# Designing a minibinder against CpdA

The target is the 3',5'-cyclic adenosine monophosphate phosphodiesterase CpdA from Alphaproteobacteria.

Target sequence: MTTIIHLSDVHFGDADATRLVAALEAIKALEPDCLVLTGDLTQQGKAQEFADAVRWLAQLDLPIVGCPGNHDTPMFNLPARLFRPFGRFEALGMRSAWQSSDGWVEVIAATTALGTQWTFDWSQGDYGQASVRQALDNLAQSTAKIRLLAVHHPPETPPGAYVKSNPRGLLQFNQWLAQTCRPDLLLCGHVHGYFDFSAAATQGLRVLTVPSLASRRERGAGSGFAVIRLKHGDHAIRPEMHRFSEGHYRPS

Starting binder: GRRLRLLAVFRLKFGADVFVFEIEDDEDDEYEYAVFVFYDGKPYVFGIEDEEYLERFLEYLRRESVN

A model of the two together, with the target as the first chain:
């Protein structure tokens, strides 16, 4: 049995301290094998926000697979934003890949977030980046039977979501899927809500998003994370949503 | 077509020109503002979500401006 925690959009700098403590306790009690972070760890990409995030994450003592979100680029340092937009995130040393000890599951993270772009299209993400192709190549070579891709942006706005997601590069991504492999599940953040749906823009890839873990700006969806339990020999993926209510994160 | 209304222009100490716009055609975008940075003959573009973040960004630009 492999237990993966999927959390996202923590927004250190805006996160609620009580919720962060409660999340830490709930996650530890689940004794997970791996944590997947799908971006927006920080609110403004500030060095202090990353320092606070490191302190919190270190308490989990877990393998962490992560990708950046758009808020993980420095808002107040244009040279860094232009030339090393995710340098502070990368300095955290998160894993880009993890495989379960039984070999059944592999998770690979890739970057869809952008520090800047050079076109007039204001899209909030790009699936056509080199890291996405590399992640798909690595998943195609994987011996795991369940293959997960973690990125910040869902490929389309989930049905019923208030927050939009309209990344570019999906034509290129779909060509790459045909050339490499189709992941069994995309793990995403960005939309600050729990959605589990088949994305038409990717010819039916299954997408899971989660709410913000602890942001004070919940956007009406509440705070939460997902628990994914994967049994060797079982291809079913049944995420369990945990939501903050009455001081605790609990299954909902 | 998006409509953009120019709000501010800055010349930064490291040699970039920065143009800040309000996005008037706010259909389905999370960004209310657009920032164009011209550096070494190349444009770079990104968005700002709302007025609170814009005000903080403008303060940063003023500190880094040569004007």
């Amino acid at each position: 049995m492999t237990t993966i925690i999927h959390l996202s959009d923590v927004h250190f700098g805006d996160a609620d301290a009580t919720r962060l403590v409660a999340a830490l306790e709930a996650i530890k009690a689940l004794e997970p094998d791996c944590l997947v972070l799908t971006g927006d760890l920080t609110q403004q990409g500030k060095a202090q926000e990353f320092a606070d995030a490191v302190r919190w994450l270190a308490q989990l003592d877990l393998p962490i697979v992560g990708c950046p979100g758009n808020h993980d680029t420095p808002m107040f340092n244009l040279p860094a934003r232009l030339f090393r937009p995710f340098g502070r995130f990368e300095a955290l040393g998160m894993r880009s890949a993890w495989q379960s000890s039984d070999g059944w599951v592999e998770v690979i993270a890739a970057t869809t977030a952008l520090g800047t772009q050079w076109t007039f299209d204001w899209s909030q993400g790009d699936y056509g980046q080199a890291s996405v192709r590399q992640a798909l190549d690595n998943l195609a070579q994987s011996t795991a039977k369940i293959r997960l891709l973690a990125v910040h942006h869902p490929p389309e706005t989930p049905p019923g979501a208030y927050v939009k997601s309209n990344p570019r590069g999906l034509l290129q991504f779909n060509q790459w899927l045909a050339q490499t492999c189709r992941p069994d599940l995309l793990l995403c953040g960005h939309v600050h809500g729990y959605f589990d749906f088949s994305a038409a823009a990717t010819q039916g890839l299954r997408v899971l998003t989660v709410p913000s873990l602890a942001s004070r700006r919940e956007r009406g969806a509440g705070s939460g994370f997902a628990v994914i339990r994967l049994k060797h020999g079982d291809h079913a993926i049944r995420p369990e949503m945990h939501r903050f209510s009455e001081g605790h994160y609990r299954p909902s | 077509g998006r409509r953009l209304r120019l709000l501010a222009v800055f010349r930064l100490k490291f040699g970039a020109d920065v143009f800040v716009f309000e996005i008037e055609d706010d259909e389905d975008d999370e960004y209310e503002y657009a920032v164009f940075v011209f550096y070494d003959g190349k444009p770079y573009v990104f968005g700002i979500e709302d007025e609170e973040y814009l005000e903080r960004f403008l303060e940063y630009l003023r500190r880094e401006s040569v004007n």

All structures and changes in binding here are computed predictions, not measurements.

1. In the starting binder, the first parent, Y39 touches target F83, while Y60 lies against target F76, N77 and L78 and hydrogen-bonds to L78's backbone. What do Y39R and Y60A do? The modelled interaction gets weaker. The variant cannot be placed reliably, but losing aromatic packing at either position is a plausible cause.

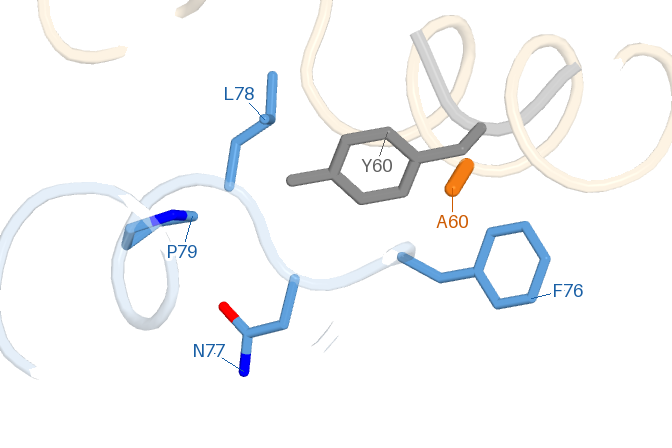
Y60A is shown near target F76, N77 and L78, with the old side chain gray, the new one orange and target residues blue. Throughout, dashed lines are the polar contacts of just the one model drawn; the discussion ignores those that don't recur across predictions.

2. Binder loop residue F14 rests on target L78, P79 and L82. What happens when F14S accompanies Y39R, opposite target F83? Predicted binding weakens. The pose is uncertain, though two polar replacements probably suit this hydrophobic patch poorly.

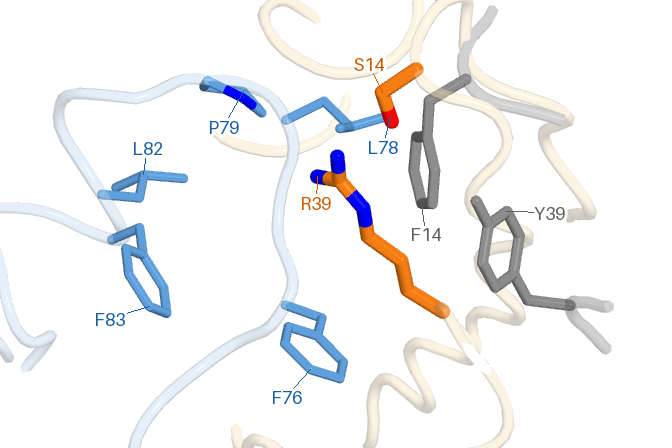
F14S and Y39R appear with target L78, P79, L82 and F83.

3. Binder Y31, in a loop, meets target Q124, and V37, on a strand, meets target L78. How do Y31L and V37L fare? They weaken the modelled interaction. No dependable structure emerges to show which leucine is responsible.

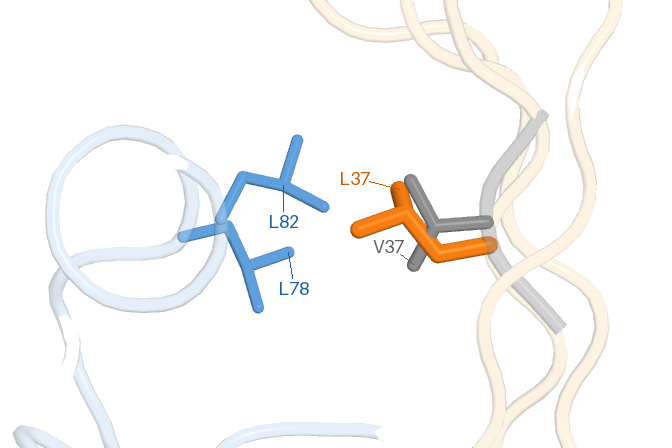
V37L is drawn beside target L78 and L82.

4. Binder loop residue D26 has no steady target contact, while helical F57 touches target L78. What follows from D26P and F57Y? The modelled interaction gets stronger, and this variant becomes the parent. Y57 lies against target M75 and F76, while P26 makes no lasting contact. Either the shifted ring packing or a stiffer loop could explain the gain.

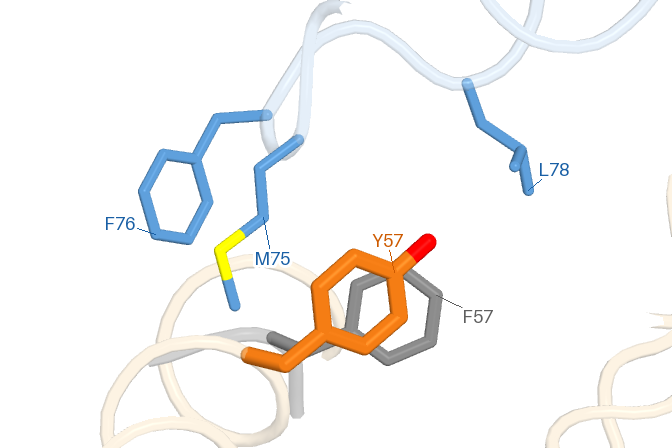
F57Y is shown with target M75, F76 and L78.

5. Binder R2 grazes target W122, and P43 grazes target W118. Do R2L and P43V alter binding? The prediction is about the same, so the parent stays. L2 settles against W122, but V43 only brushes target W118 and T119. Binder V45 gains contact with T119 as F36 loses target F120, so the changes may cancel.

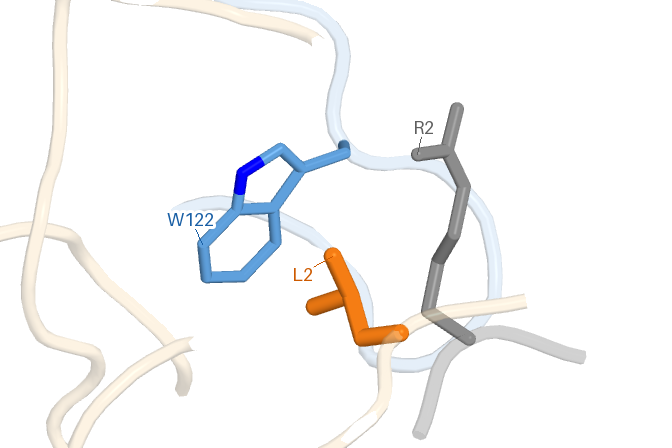
R2L appears beside target W122.

6. On the binder's fourth strand, F46 contacts target L78, R81 and T116, while P43 skims target W118. What comes of P43V with F46Y? The modelled interaction is weaker, with no reliable pose. Since P43V is tolerated in trial 5, suspicion falls on the added hydroxyl, which may fit poorly near L78.

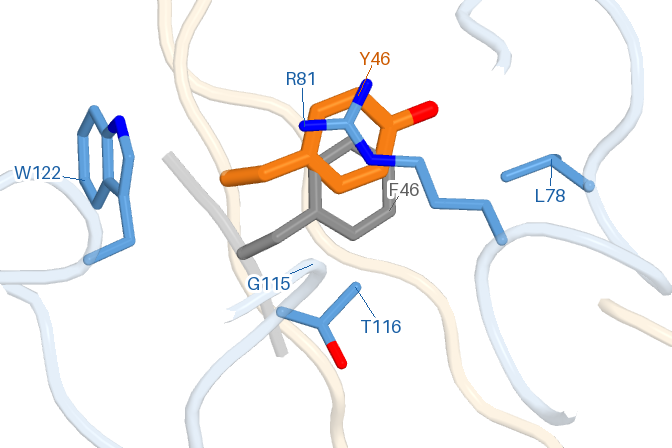
F46Y is drawn with target L78, R81 and T116.

7. In a binder loop, D29 lightly touches target W122, and E30 brushes target Q124 and H190. What is the effect of D29V and E30Y? Modelled binding hardly changes, and neither is kept. Y30 reaches target V163, while V29 has no steady partner, suggesting that this extra packing offers little net benefit.

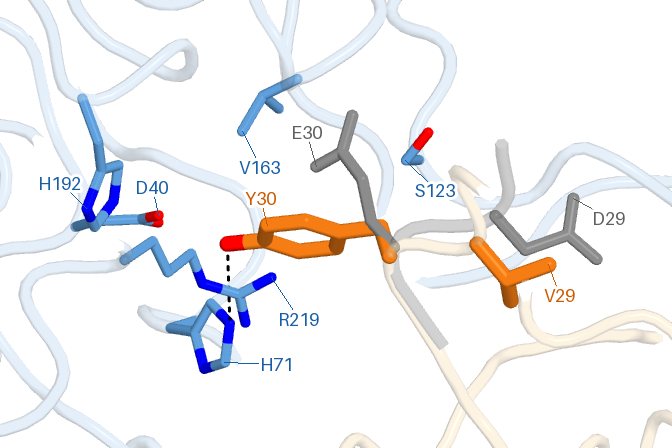
E30Y and D29V appear near target S123, V163 and R219, with the old binder laid onto the new pose.

8. Binder V45 forms a backbone-to-backbone hydrogen bond with target Q117 and touches target W122, while helical R56 leans on target F76. How do V45T and R56E perform? They strengthen the modelled interaction, and both enter the parent. T45 keeps valine's contacts and adds hydrogen bonds to target W122 and the backbones of Q117 and T119. E56 still touches F76 and forms a salt bridge with target K46. The hydroxyl, the reversed charge or both may account for the gain.

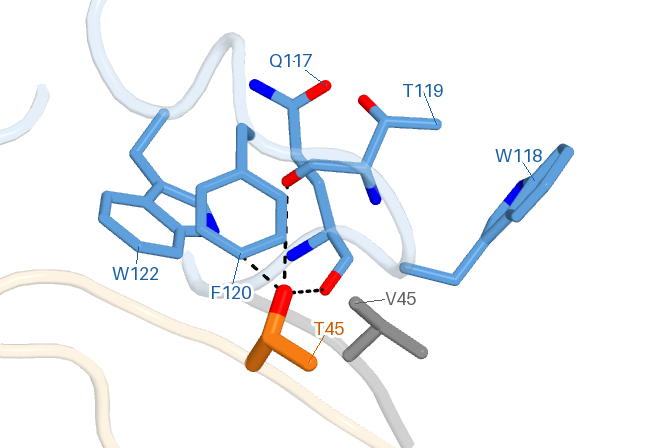
V45T is shown with target Q117, T119 and W122.

9. Binder strand residues L4 and I48 now touch target F120 and M75, respectively. What do L4S and I48L bring? The modelled interaction gets weaker. S4 has no steady contact, L48 only grazes M75, and binder F46 loses M75 as well. Reduced hydrophobic packing probably outweighs gains elsewhere, such as a hydrogen bond from binder E56 to target Q44.

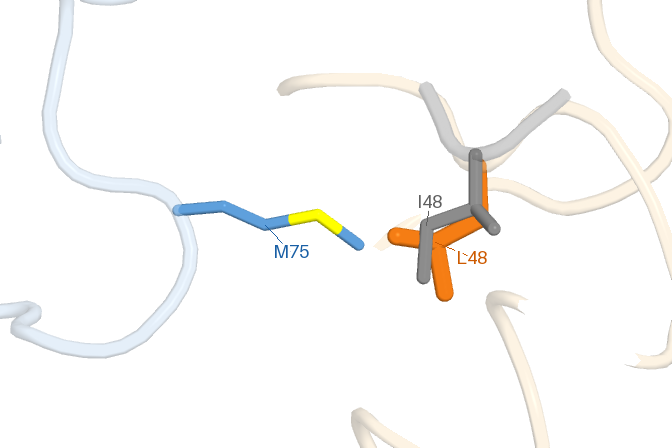
I48L is drawn beside target M75.

10. On the binder helix, Y53 contacts target Q43 and Q44 and hydrogen-bonds to R217, while Y60 covers target F76, N77 and L78. What happens with Y53W and Y60W? Predicted binding becomes much weaker. The placement is unreliable, but the larger rings may crowd these sites or forfeit the tyrosines' hydrogen bonds.

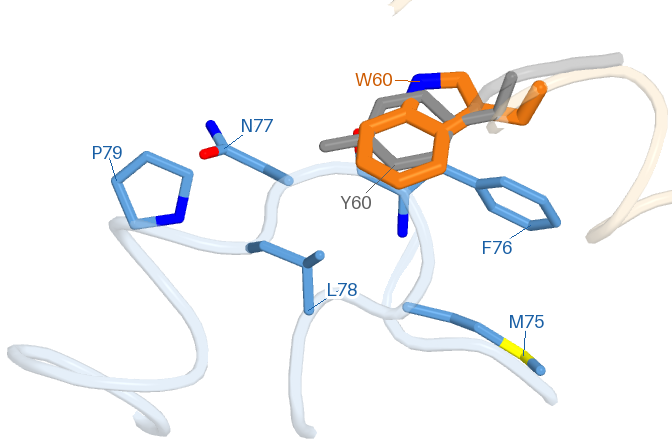
Y60W appears with target F76, N77 and L78.

11. Binder E30 currently lacks a steady contact, and T45 hydrogen-bonds to target Q117, T119 and W122. Where do E30D and T45V lead? The modelled interaction stays about level, and the parent is retained. V45 keeps the backbone pairing and W122 packing, while D30 forms a salt bridge with target R219. Either new contacts offset the lost hydroxyl bonds, or those bonds matter little.

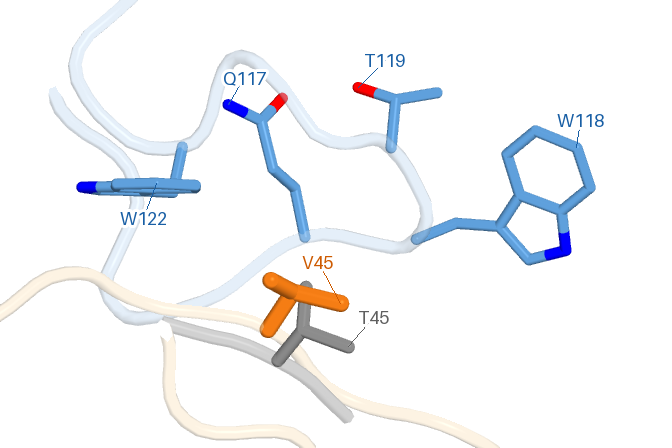
T45V is shown near target Q117, T119 and W122.

12. Binder strand residue F36 touches target F120, and F46 touches target M75, L78 and R81. What results from F36A and F46G? The modelled interaction weakens. A36 meets target W118, G46 merely skims W122, and binder T45 loses its side-chain bond to Q117's backbone. Removing both rings probably leaves hydrophobic target surface poorly covered.

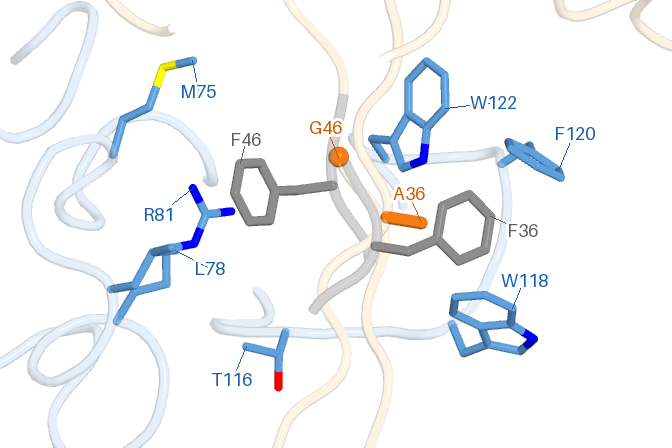
F46G and F36A are drawn with target M75, L78, W118 and F120.

13. Binder R2 now rests on target F120, and Y53 on target Q43, Q44 and R217. How do R2L and Y53T turn out? Modelled binding gets stronger, making this the parent. L2 keeps the F120 contact, T53 only brushes target Q44 and M75, and some packing elsewhere disappears. These contacts do not explain the gain.

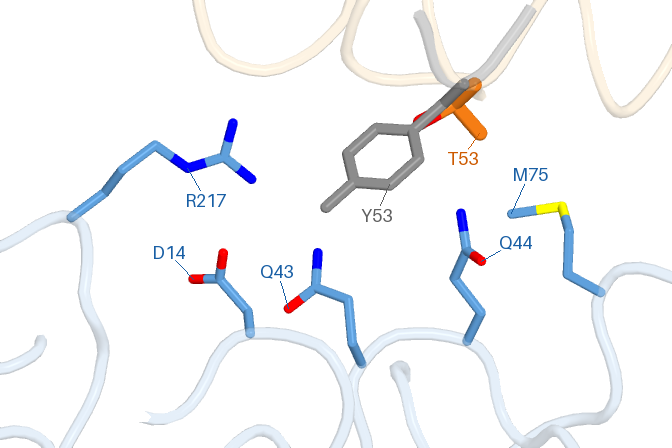
Y53T appears with target Q43, Q44, M75 and R217.

14. Neither binder F19, on the second strand, nor loop residue D29 steadily touches the target. What do F19K and D29L do? The modelled interaction gets much weaker, and no trustworthy pose is found. An indirect effect on the binder's shape is possible, but contacts offer no explanation.

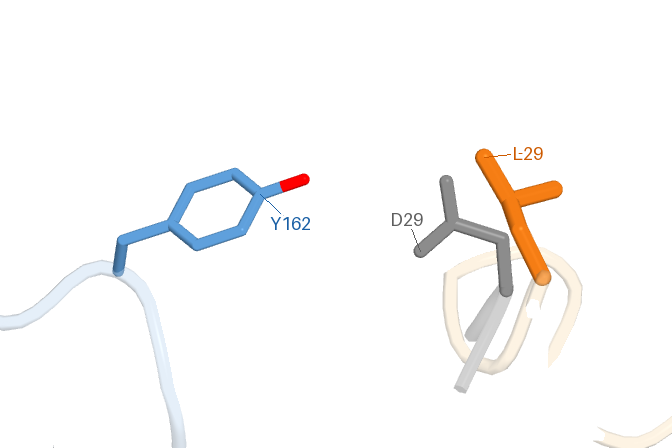
D29L is shown near target Y162, with the variant laid onto the parent's pose.

15. Binder Y57 lies against target M75 and F76, while F19 has no steady partner. What about F19K with Y57F? The pair strengthens the modelled interaction and joins the parent. K19 makes no lasting contact, F57 touches target F76 and L78, and binder F46 and T53 gain contact with M75. Better packing around M75 may help, though neither substitution is isolated. The tolerance of K19 here points toward D29L as the problem in trial 14, although valine is tolerated there in trial 7.

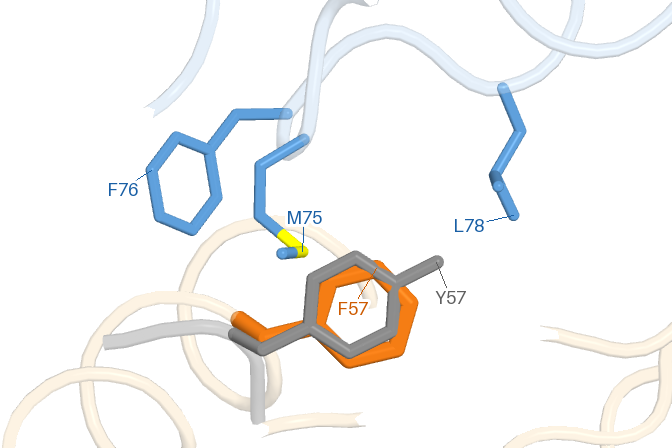
Y57F is drawn with target M75, F76 and L78.

16. Binder I23, on the second strand, touches target W122, and F57 touches target F76 and L78. How do I23P and F57W fare? Predicted binding is far weaker, and the parent stands. The pose is uncertain, but proline may disrupt the strand, and tryptophan may be too bulky where phenylalanine and tyrosine both fit.

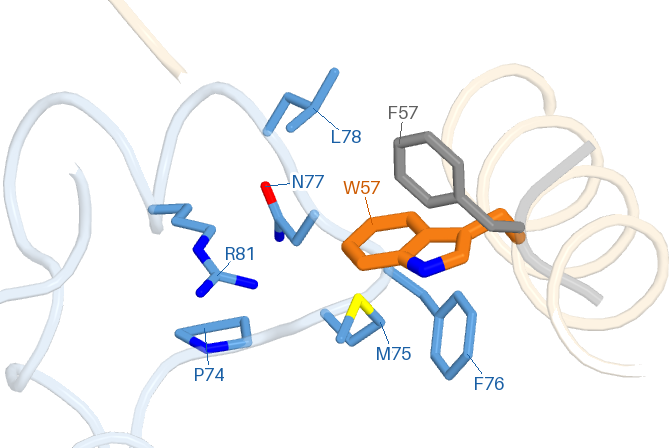
F57W appears near target M75, F76 and L78, with the variant laid onto the parent's pose.

The best design comes from trial 15, with a modelled interaction far stronger than the starting binder's. It carries R2L, F19K, D26P, V45T, Y53T and R56E.

Final binder: GLRLRLLAVFRLKFGADVKVFEIEDPEDDEYEYAVFVFYDGKPYTFGIEDEETLEEFLEYLRRESVN

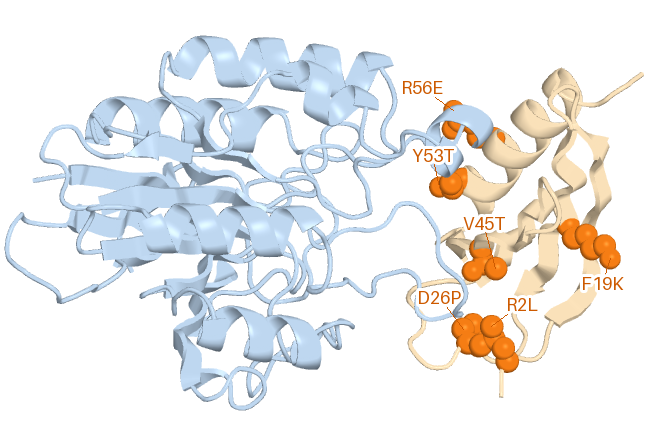
The final complex shows the target in pale blue and the binder in pale orange, with side chains that differ from the start as orange spheres.

The predictions favor hydrophobic, largely aromatic cover for target M75, F76, L78, P79, L82 and F83, supplied by binder F14, V37, Y39, Y44, F46, I48, F57 and Y60. Binder L2 and F36 similarly cover target F120, while I23, Y31 and A34 meet target W122.

They also favor well-placed polar partners. Binder position 45 pairs with target Q117's backbone and accepts valine or threonine, the latter adding hydrogen bonds. In the final model, acidic binder residues E56 and E49 engage target K46 and H71, respectively, and the small, polar T53 hydrogen-bonds to target Q44.

The changes to avoid appear to be small or polar replacements in the hydrophobic cover, tryptophans on the helix's contact face and proline at strand position 23. Because every trial pairs two substitutions, each of these single-position preferences remains an inference.